# Shaping a nanobody against a bacterial UPF0033 protein

The target is a bacterial UPF0033 domain-containing protein, possibly one domain of a longer chain: MKESDTLPLLLDITRETCPMTFVRTRLALDGMPDGGLLRVTLHGEEPLKNVTRSAKSLGHTILAIEEESDGNHILTIRKKEEG

Its site combines a leucine-rich stretch near the amino terminus, strands carrying polar and charged side chains, and the end of a helix.

The binder is a nanobody that starts as: QVQLQESGGGLVQPGGSLRLSCAASGFTDDNYSLSWVRQAPGEGREWVSSILWSTGRLFYAKSVKGRFTIARDNVKNTLYLLMDSLKSDDTAVYYCAKQDLDPRKREVSWGQGTQVTVSS

This is the structural model for those sequences.
């Protein structure tokens, strides 16, 4: 098991607004090993849609979206495997 | 030098509760996460829960959400895992881990582990 699969990378962007929400998420994903997990907490439906769309367009996989209180969401993303 | 020391493991019956502790020392900043990771006999390691130290943001694996609580004591620099409603599936060695969030370091430090056994 890869170390990154054992310990997801964590990111809290609940205090960020677009475009910084997906910019910071992309920077985190770019720096991760292939197949690694990122768990992101973010606030609001618009950042959720934008970050999700951006991650998918880059080839990453959305594994889960969890609802928290007060409009917060936890998004779990698996970094794509490069050939 | 980073040091992590787990304690609080033991034998409990199903439905029981247990509190694990991880005493941490040797940190130079707050740009890290602390996590609980467990390993059941014959299985790989499974992430359980984490806290982002600087913000206090908490994360839980689906399998433990609602039953386990991660908490911290900033003064003692100690991480806790409060486990309630324990099931036989929770039997594992529980490790405390520190992960630097600075991409240039990317070091992970591990404790020695503490055994939790849930058996009737």
């Amino acid at each position: 098991m890869k170390e990154s699969d054992t310990l997801p990378l964590l990111l809290d962007i609940t205090r960020e607004t677009c475009p910084m929400t997906f910019v910071r998420t992309r920077l985190a994903l770019d720096g991760m090993p292939d197949g690694g997990l990122l768990r992101v907490t973010l606030h609001g439906e618009e950042p959720l849609k934008n970050v999700t769309r951006s991650a998918k367009s880059l080839g990453h996989t959305i594994l889960a979206i969890e609802e928290e209180s007060d409009g917060n969401h936890i998004l779990t993303i698996r970094k794509k495997e490069e050939g | 030098q980073v040091q992590l020391q787990e304690s609080g493991g033991g034998l409990v019956q199903p439905g029981g509760s247990l509190r694990l502790s991880c005493a941490a020392s040797g940190f130079t900043d707050d740009n890290y996460s602390l996590s609980w990771v467990r390993q059941a006999p014959g299985e790989g390691r499974e992430w359980v829960s984490s806290i982002l130290w600087s913000t206090g943001r908490l994360f839980y694996a689906k399998s433990v959400k609602g039953r386990f609580t991660i908490a911290r004591d900033n003064v003692k620099n100690t991480l806790y895992l409060l486990m309630d409603s324990l099931k036989s599936d929770d039997t594992a060695v529980y490790y405390c881990a520190k992960q630097d969030l600075d991409p240039r370091k990317r070091e992970v430090s591990w404790g020695q582990g503490t055994q939790v056994t849930v058996s009737s």

All structures and binding effects here are predicted by computer, not measured. Numbering runs sequentially along each chain rather than by an antibody scheme. Each design is built on the template, the best design so far, and compared with it. Residues belong to the binder unless marked as the target's.

## CDR2 and CDR3 across the site

With threonine in place of Ser50, which rests on target Leu10, and methionine in place of Arg106, which hydrogen-bonds to the backbone of target Gly31, does the design retain, exceed or fall short of the template's binding? It is predicted to fall far short. No reliable complex emerges, so contacts cannot show which replacement is responsible.

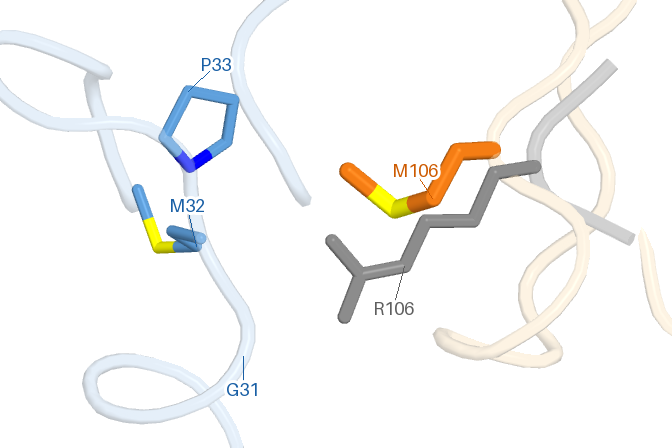
Methionine in place of Arg106, overlaid on the template's pose near target Gly31 and Pro33, with the old side chain gray, the new one orange and target residues blue. Throughout, dashed lines are the polar contacts of just the one model drawn; some don't hold up in repeat predictions, and the text doesn't count them.

How is binding affected by arginine in place of Gln99, which grazes target Leu7, Pro8 and Leu9, and glutamate in place of Arg106, the partner of target Gly31? The design probably matches the template, which stays. Arg99 lies against target Leu7 and Leu9 and hydrogen-bonds to the former's backbone, while Pro103 gains target Leu9, Ala28 and Gly31. Glu106 touches target Pro33 but loses the backbone bond, so gains and losses may cancel.

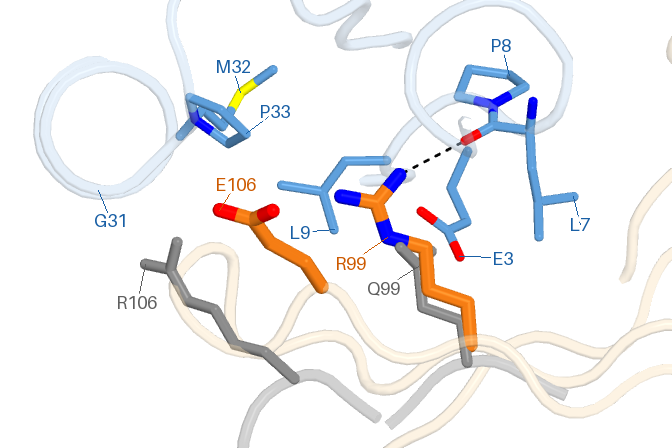
Arginine in place of Gln99 and glutamate in place of Arg106, with target Leu7, Leu9 and Pro33.

Phe59 covers target Leu10, Arg39, Thr41 and Ile74, Ala97 just reaches target Leu7, and Arg106 bonds to target Gly31. Does binding go down with isoleucine, lysine and leucine in their respective places? Yes, predicted binding drops steeply, with no dependable placement. Losing a broad ring or putting charge near a leucine could be the cause.

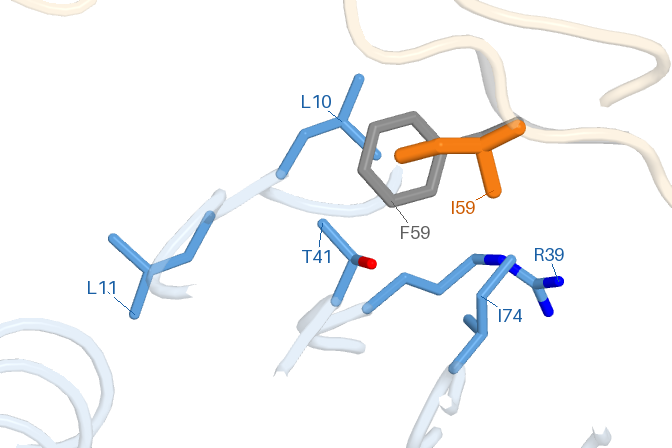
Isoleucine in place of Phe59, overlaid on the template's pose beside target Leu10, Arg39 and Ile74.

Leu52 lies along target Leu10, Leu11 and Asp12. Would valine in its place, with tryptophan in place of Phe59 over target Leu10 and Ile74, compromise the hold? Yes, probably severely, and the binder's position becomes uncertain. Shortening one side chain and enlarging another may spoil the fit around target Leu10.

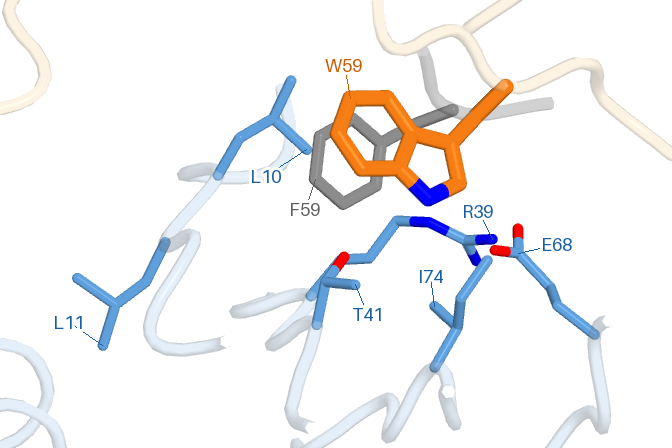
Tryptophan in place of Phe59, with target Leu10, Arg39, Thr41 and Ile74.

Thr55 skims target Asp12 and Arg15, Arg106 bonds to target Gly31, and Glu107 has no lasting partner. Does binding rise with serine, glutamate and aspartate in their respective places? No, predicted binding stays about flat, and the template is kept. Ser55 hydrogen-bonds to target Asp12 and Pro103 gains target Leu9, Ala28 and Gly31, perhaps compensating for the lost Arg106 bond. Neither new acid engages the target steadily.

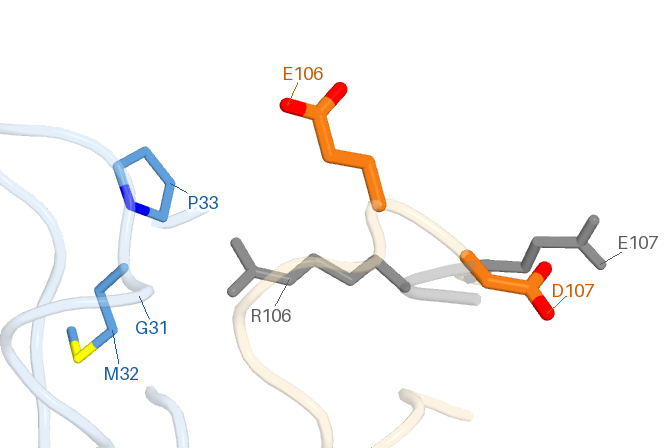
Glutamate in place of Arg106 and aspartate in place of Glu107, with target Gly31 to Pro33.

Ser50 touches target Leu10, while Arg57 forms a salt bridge with target Asp12 and a hydrogen bond with target Thr14. What do valine in place of Ser50 and asparagine in place of Arg57 do to binding? They are predicted to impair it greatly, leaving no trustworthy pose. Asparagine cannot supply the salt bridge, and branched valine may crowd the leucine.

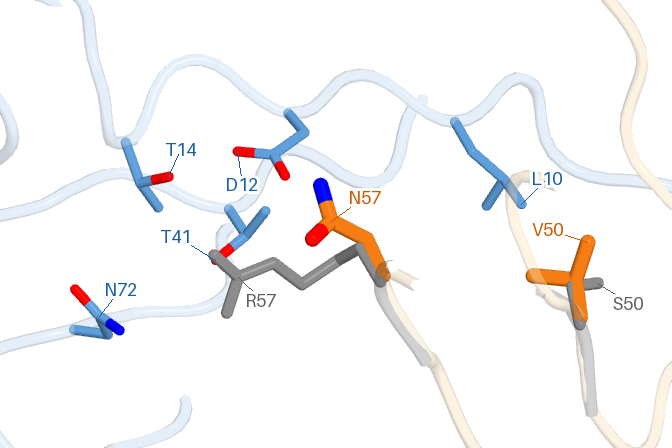
Asparagine in place of Arg57 and valine in place of Ser50, overlaid on the template's pose near target Leu10 and Asp12.

Is binding retained with valine in place of Leu52, along target Leu10 to Asp12, and isoleucine in place of Gln99, loosely beside target Leu7 to Leu9? It is expected to fall far short, with no settled arrangement. Both designs containing Val52 fare poorly, which suggests that leucine's reach matters, although neither isolates it.

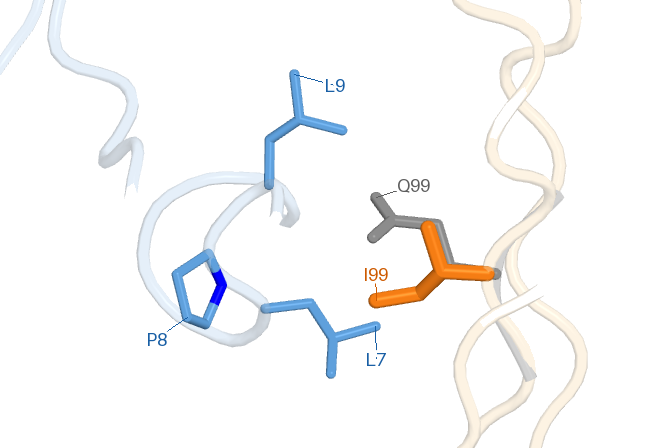
Isoleucine in place of Gln99, overlaid on the template's pose beside target Leu7 to Leu9.

How does the binder fare with tyrosine in place of Arg57, the salt-bridge partner of target Asp12, and arginine in place of Gln99, which brushes target Leu7 to Leu9? It probably outperforms the template, and both replacements carry forward. Tyr57 still touches target Asp12 and Thr41, and hydrogen-bonds to target Thr41 and Asn72. Arg99 bonds to the backbone of target Leu7, and Pro103 gains target Leu9 and Ala28. Together, these contacts seem to outweigh the salt bridge.

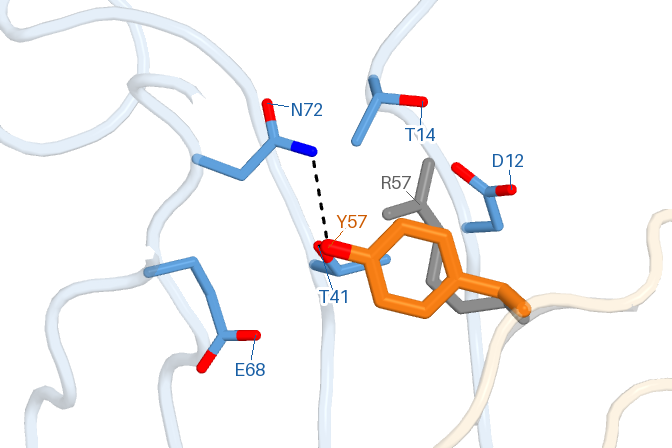
Tyrosine in place of Arg57, with target Asp12, Thr41 and Asn72.

## Around the target's leucine stretch

Does binding go down with threonine in place of Ser33, scarcely touching target Leu10, and alanine in place of Val108, seated on target Leu7? Yes, sharply in the prediction. Thr33 settles on target Leu10, but Ala108 contacts target Glu3 instead of Leu7, and Trp47 and Arg99 lose target Thr6 and Leu9, respectively. Alanine may be too small to cover target Leu7.

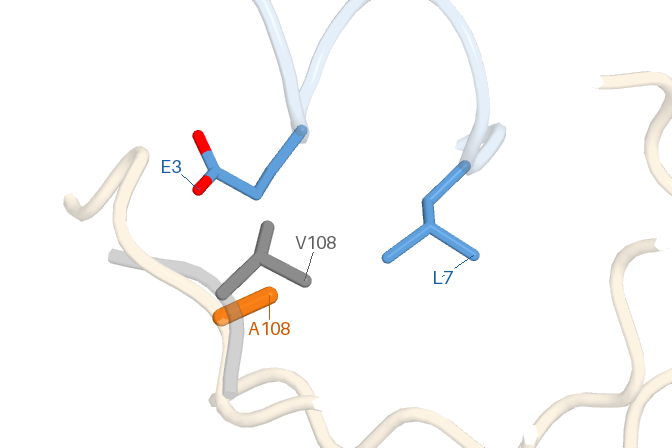
Alanine in place of Val108, with target Glu3 and Leu7.

Ser33 grazes target Leu10, Leu58 has no regular contact, and Phe59 spans target Leu10, Arg39, Thr41 and Ile74. Would threonines in place of Ser33 and Leu58, with histidine in place of Phe59, compromise the hold? That is unlikely: the predicted hold tightens, and this becomes the template. Thr33 meets target Leu10, while His59 keeps most of the old ring's packing and hydrogen-bonds to target Arg39. A polar ring plausibly suits this mixed surface, though no replacement is isolated. The result also points to Ala108 as the previous design's likelier problem.

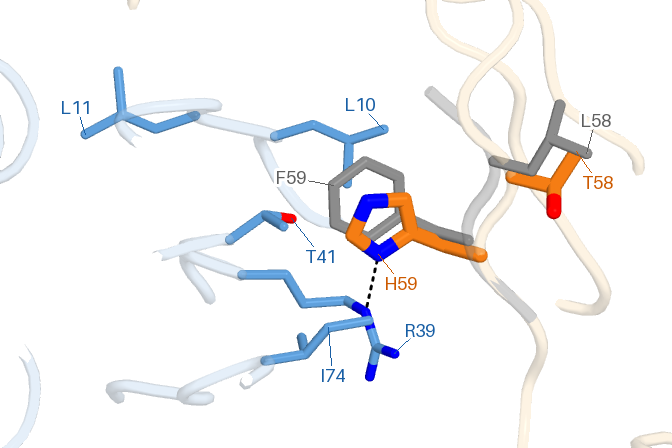
Histidine in place of Phe59 and threonine in place of Leu58, with target Leu10, Arg39 and Ile74.

Does binding rise with glutamate in place of Ser50, now only brushing target Leu10, and tryptophan in place of Pro103, nestled among target Leu9, Ala28, Gly31 and Met32? No, computed binding falls heavily, and no convincing complex forms. A buried charge or an oversized ring could each be to blame.

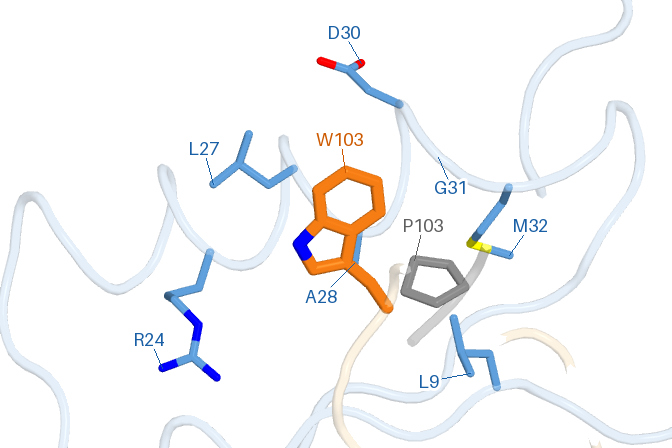
Tryptophan in place of Pro103, with target Leu9, Ala28, Gly31 and Met32.

What happens to binding with methionine in place of Trp53, which has no stable target contact, and serine in place of Leu101, which skims target Leu9 and Leu10? It is predicted to improve, and both replacements join the template. Met53 also lacks a stable contact, and Ser101 only grazes target Leu9, so their own contacts do not explain the gain. The effect may be indirect, since Thr55 now touches and hydrogen-bonds to target Asp12.

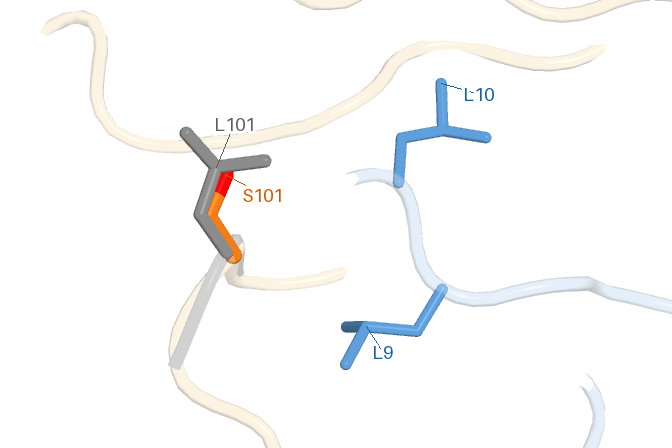
Serine in place of Leu101, with target Leu9 and Leu10.

## The polar strand face and its surroundings

Tyr57 now rests on target Thr41 and hydrogen-bonds to target Glu68 and Asn72, while Ser35 and Ser101 lightly touch target Leu7 and Leu9, respectively. Does a design with arginine in place of Ser35, phenylalanine in place of Tyr57 and lysine in place of Ser101 retain the template's binding? It is predicted to fall far short, with no reliable pose. Phenylalanine lacks the bonding hydroxyl, and long cations may fit poorly beside the leucines.

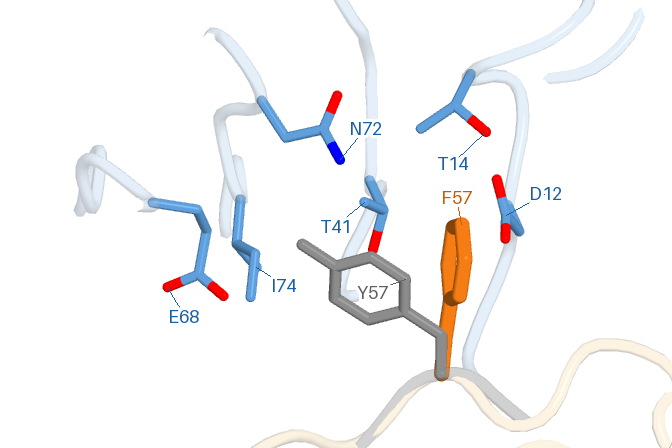
Phenylalanine in place of Tyr57, overlaid on the template's pose near target Thr41, Glu68 and Asn72.

Tyr57 bonds to target Glu68 and Asn72, His59 bonds to target Arg39 and Thr41, and Arg99 now merely skirts target Leu7 to Leu9. How does restoring the original arginine, phenylalanine and glutamine in their places affect binding? The design probably underperforms the template by a wide margin. Arg57 recovers its salt bridge to target Asp12, Phe59 its packing, and Gln99 leans on target Leu7. The lost hydrogen bonds across the strand face appear to be worth more.

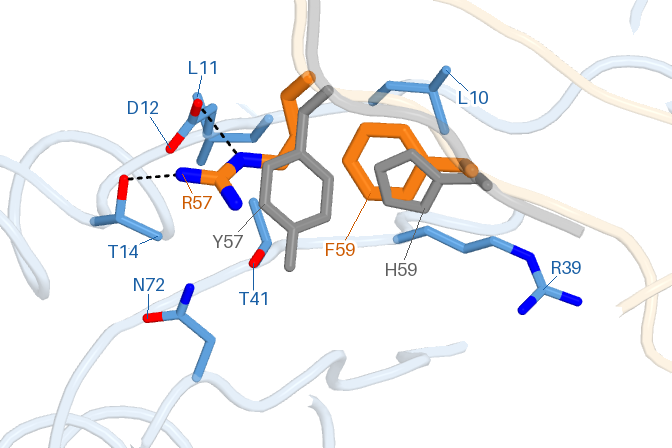
Phenylalanine in place of His59 and arginine in place of Tyr57, with target Asp12, Arg39 and Thr41.

Ser35 grazes target Leu7, Tyr57 bonds to target Glu68 and Asn72, and Arg104 lies on target Gly31. Does binding go down with arginine, aspartate and serine in their respective places? Yes, modelled binding plunges, and the pose is unresolved. Asp57 may repel target Asp12 and Glu68, and Arg35 is again a suspect.

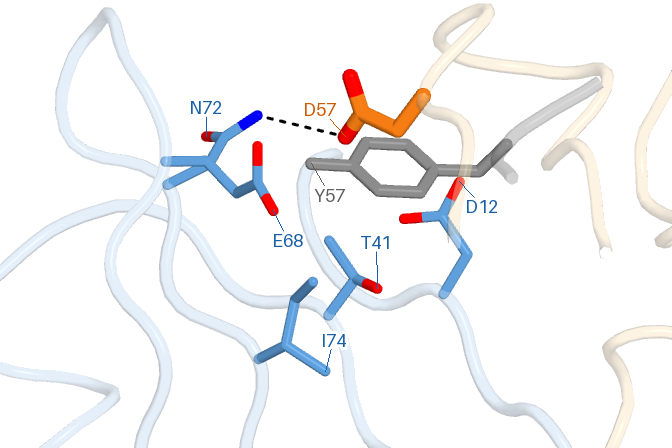
Aspartate in place of Tyr57, with target Asp12, Glu68 and Asn72.

## CDR3 and the end of the helix

Would tyrosine in place of Ser101, just reaching target Leu9, and histidine in place of Arg104, against target Gly31, compromise the hold? Yes, a weaker hold is predicted. His104 keeps its contact, and Tyr101 touches target Leu11 and hydrogen-bonds to target Arg24 and the backbone of target Asp12. However, Leu52 loses target Leu10 and Thr55 loses target Asp12, so the new contacts may come at CDR2's expense.

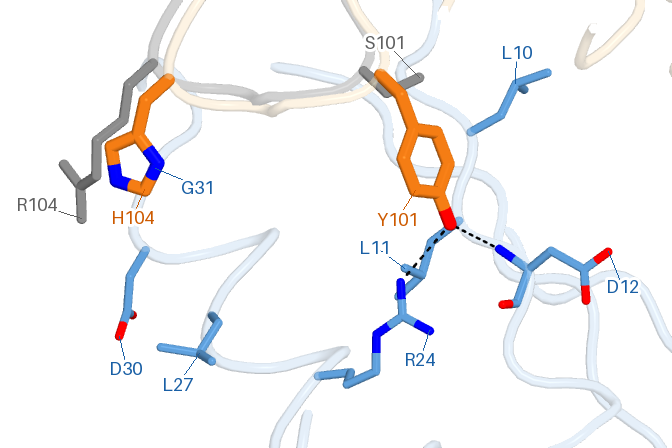
Tyrosine in place of Ser101 and histidine in place of Arg104, with target Leu11, Asp12, Arg24 and Gly31.

Thr55 bonds to target Asp12, Arg99 brushes target Leu7 to Leu9, and Arg104 meets target Gly31. Does binding rise with asparagine, alanine and lysine in their respective places? No, it is predicted to fall. Asn55 keeps the bond without the packing, and Ala99 and Lys104 make only glancing contact. Tyr57, Pro103 and Arg106 lose interactions with target Glu68, Ala28 and Gly31, respectively, suggesting a general loosening.

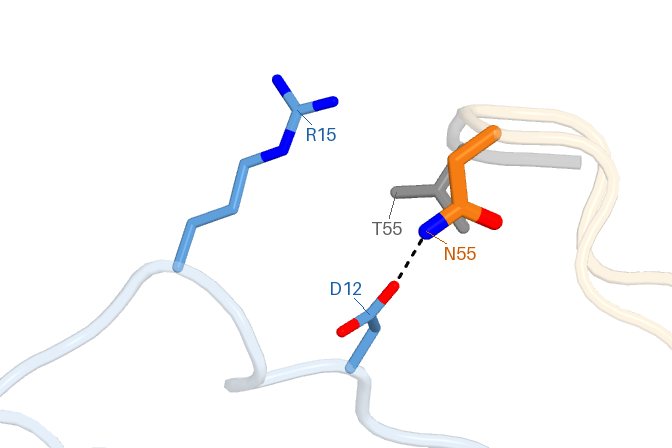
Asparagine in place of Thr55, with target Asp12 and Arg15.

What about aspartate in place of Arg99, loosely beside target Leu7 to Leu9, and serine in place of Arg106, which engages target Gly31 and Pro33? Predicted binding is greatly impaired. Asp99 sits on target Leu7, Ser106 finds no lasting partner, and Pro103 leaves target Ala28. Earlier designs tolerate losing the Arg106 bond, so an acid beside the leucines may be the larger problem.

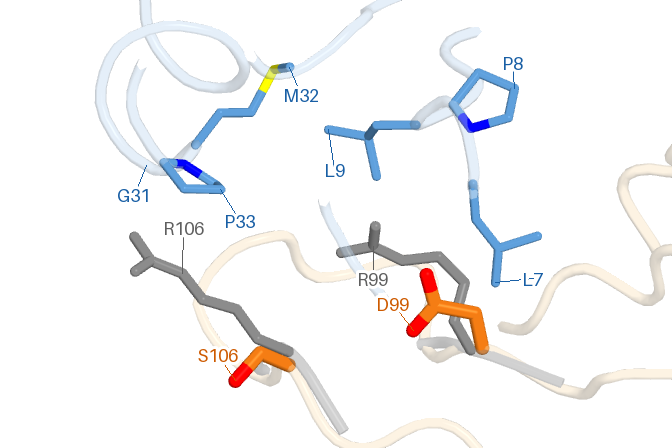
Aspartate in place of Arg99 and serine in place of Arg106, with target Leu7, Gly31 and Pro33.

With isoleucine in place of Ser101, grazing target Leu9, and tyrosine in place of Pro103, among target Leu9, Ala28, Gly31 and Met32, does the design retain, exceed or fall short of the template's binding? It is expected to fall short. Ile101 adds no packing, and Tyr103 trades target Met32 for target Leu27. Leu52 and Thr55 again lose target Leu10 and Asp12, suggesting that bulk in CDR3 unseats CDR2.

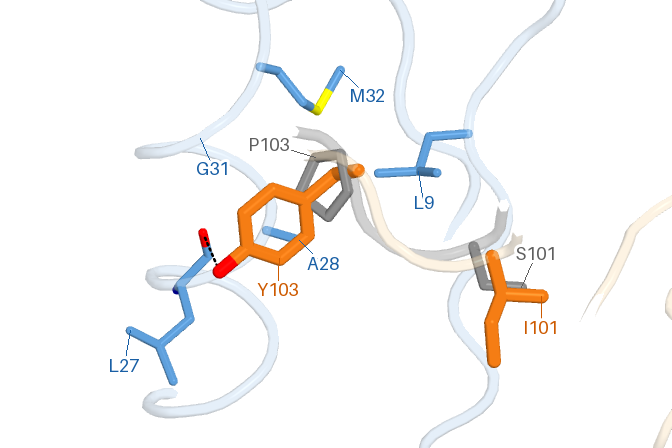
Tyrosine in place of Pro103 and isoleucine in place of Ser101, with target Leu9, Leu27 and Ala28.

## The whole interface

The best design carries Thr33, Met53, Tyr57, Thr58, His59, Arg99 and Ser101, and has a confidently modelled interface. It is predicted to bind far better than the starting design: QVQLQESGGGLVQPGGSLRLSCAASGFTDDNYTLSWVRQAPGEGREWVSSILMSTGYTHYAKSVKGRFTIARDNVKNTLYLLMDSLKSDDTAVYYCAKRDSDPRKREVSWGQGTQVTVSS

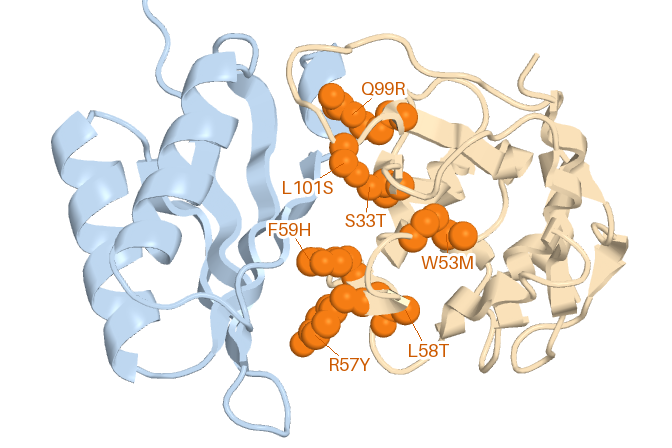
The final complex, with the target pale blue, the binder pale orange and side chains that differ from the start as orange spheres.

What does this target want from a binder? On the strand face, the predictions favor rings that both pack and hydrogen-bond: Tyr57 toward target Thr41, Glu68 and Asn72, and His59 toward target Leu10, Arg39, Thr41 and Ile74. Beside them, Thr55 bonds to target Asp12, and Lys65 pairs with target Glu66 and Glu68.

Over the leucine stretch, they favor mostly nonpolar cover: Val37, Val108 and Trp110 on target Leu7, Trp47 on target Pro8, and Thr33 and Leu52 on target Leu10. Near the helix end, they favor a small residue at binder position 101 and compact Pro103, with Arg104 and Arg106 against target Gly31.

The predictions discourage enlarging Ser35, Ser50, Ser101 or Pro103, shortening Leu52 or Val108, and placing aspartate at binder position 57 or 99. Because every design combines replacements, each of these preferences remains an inference.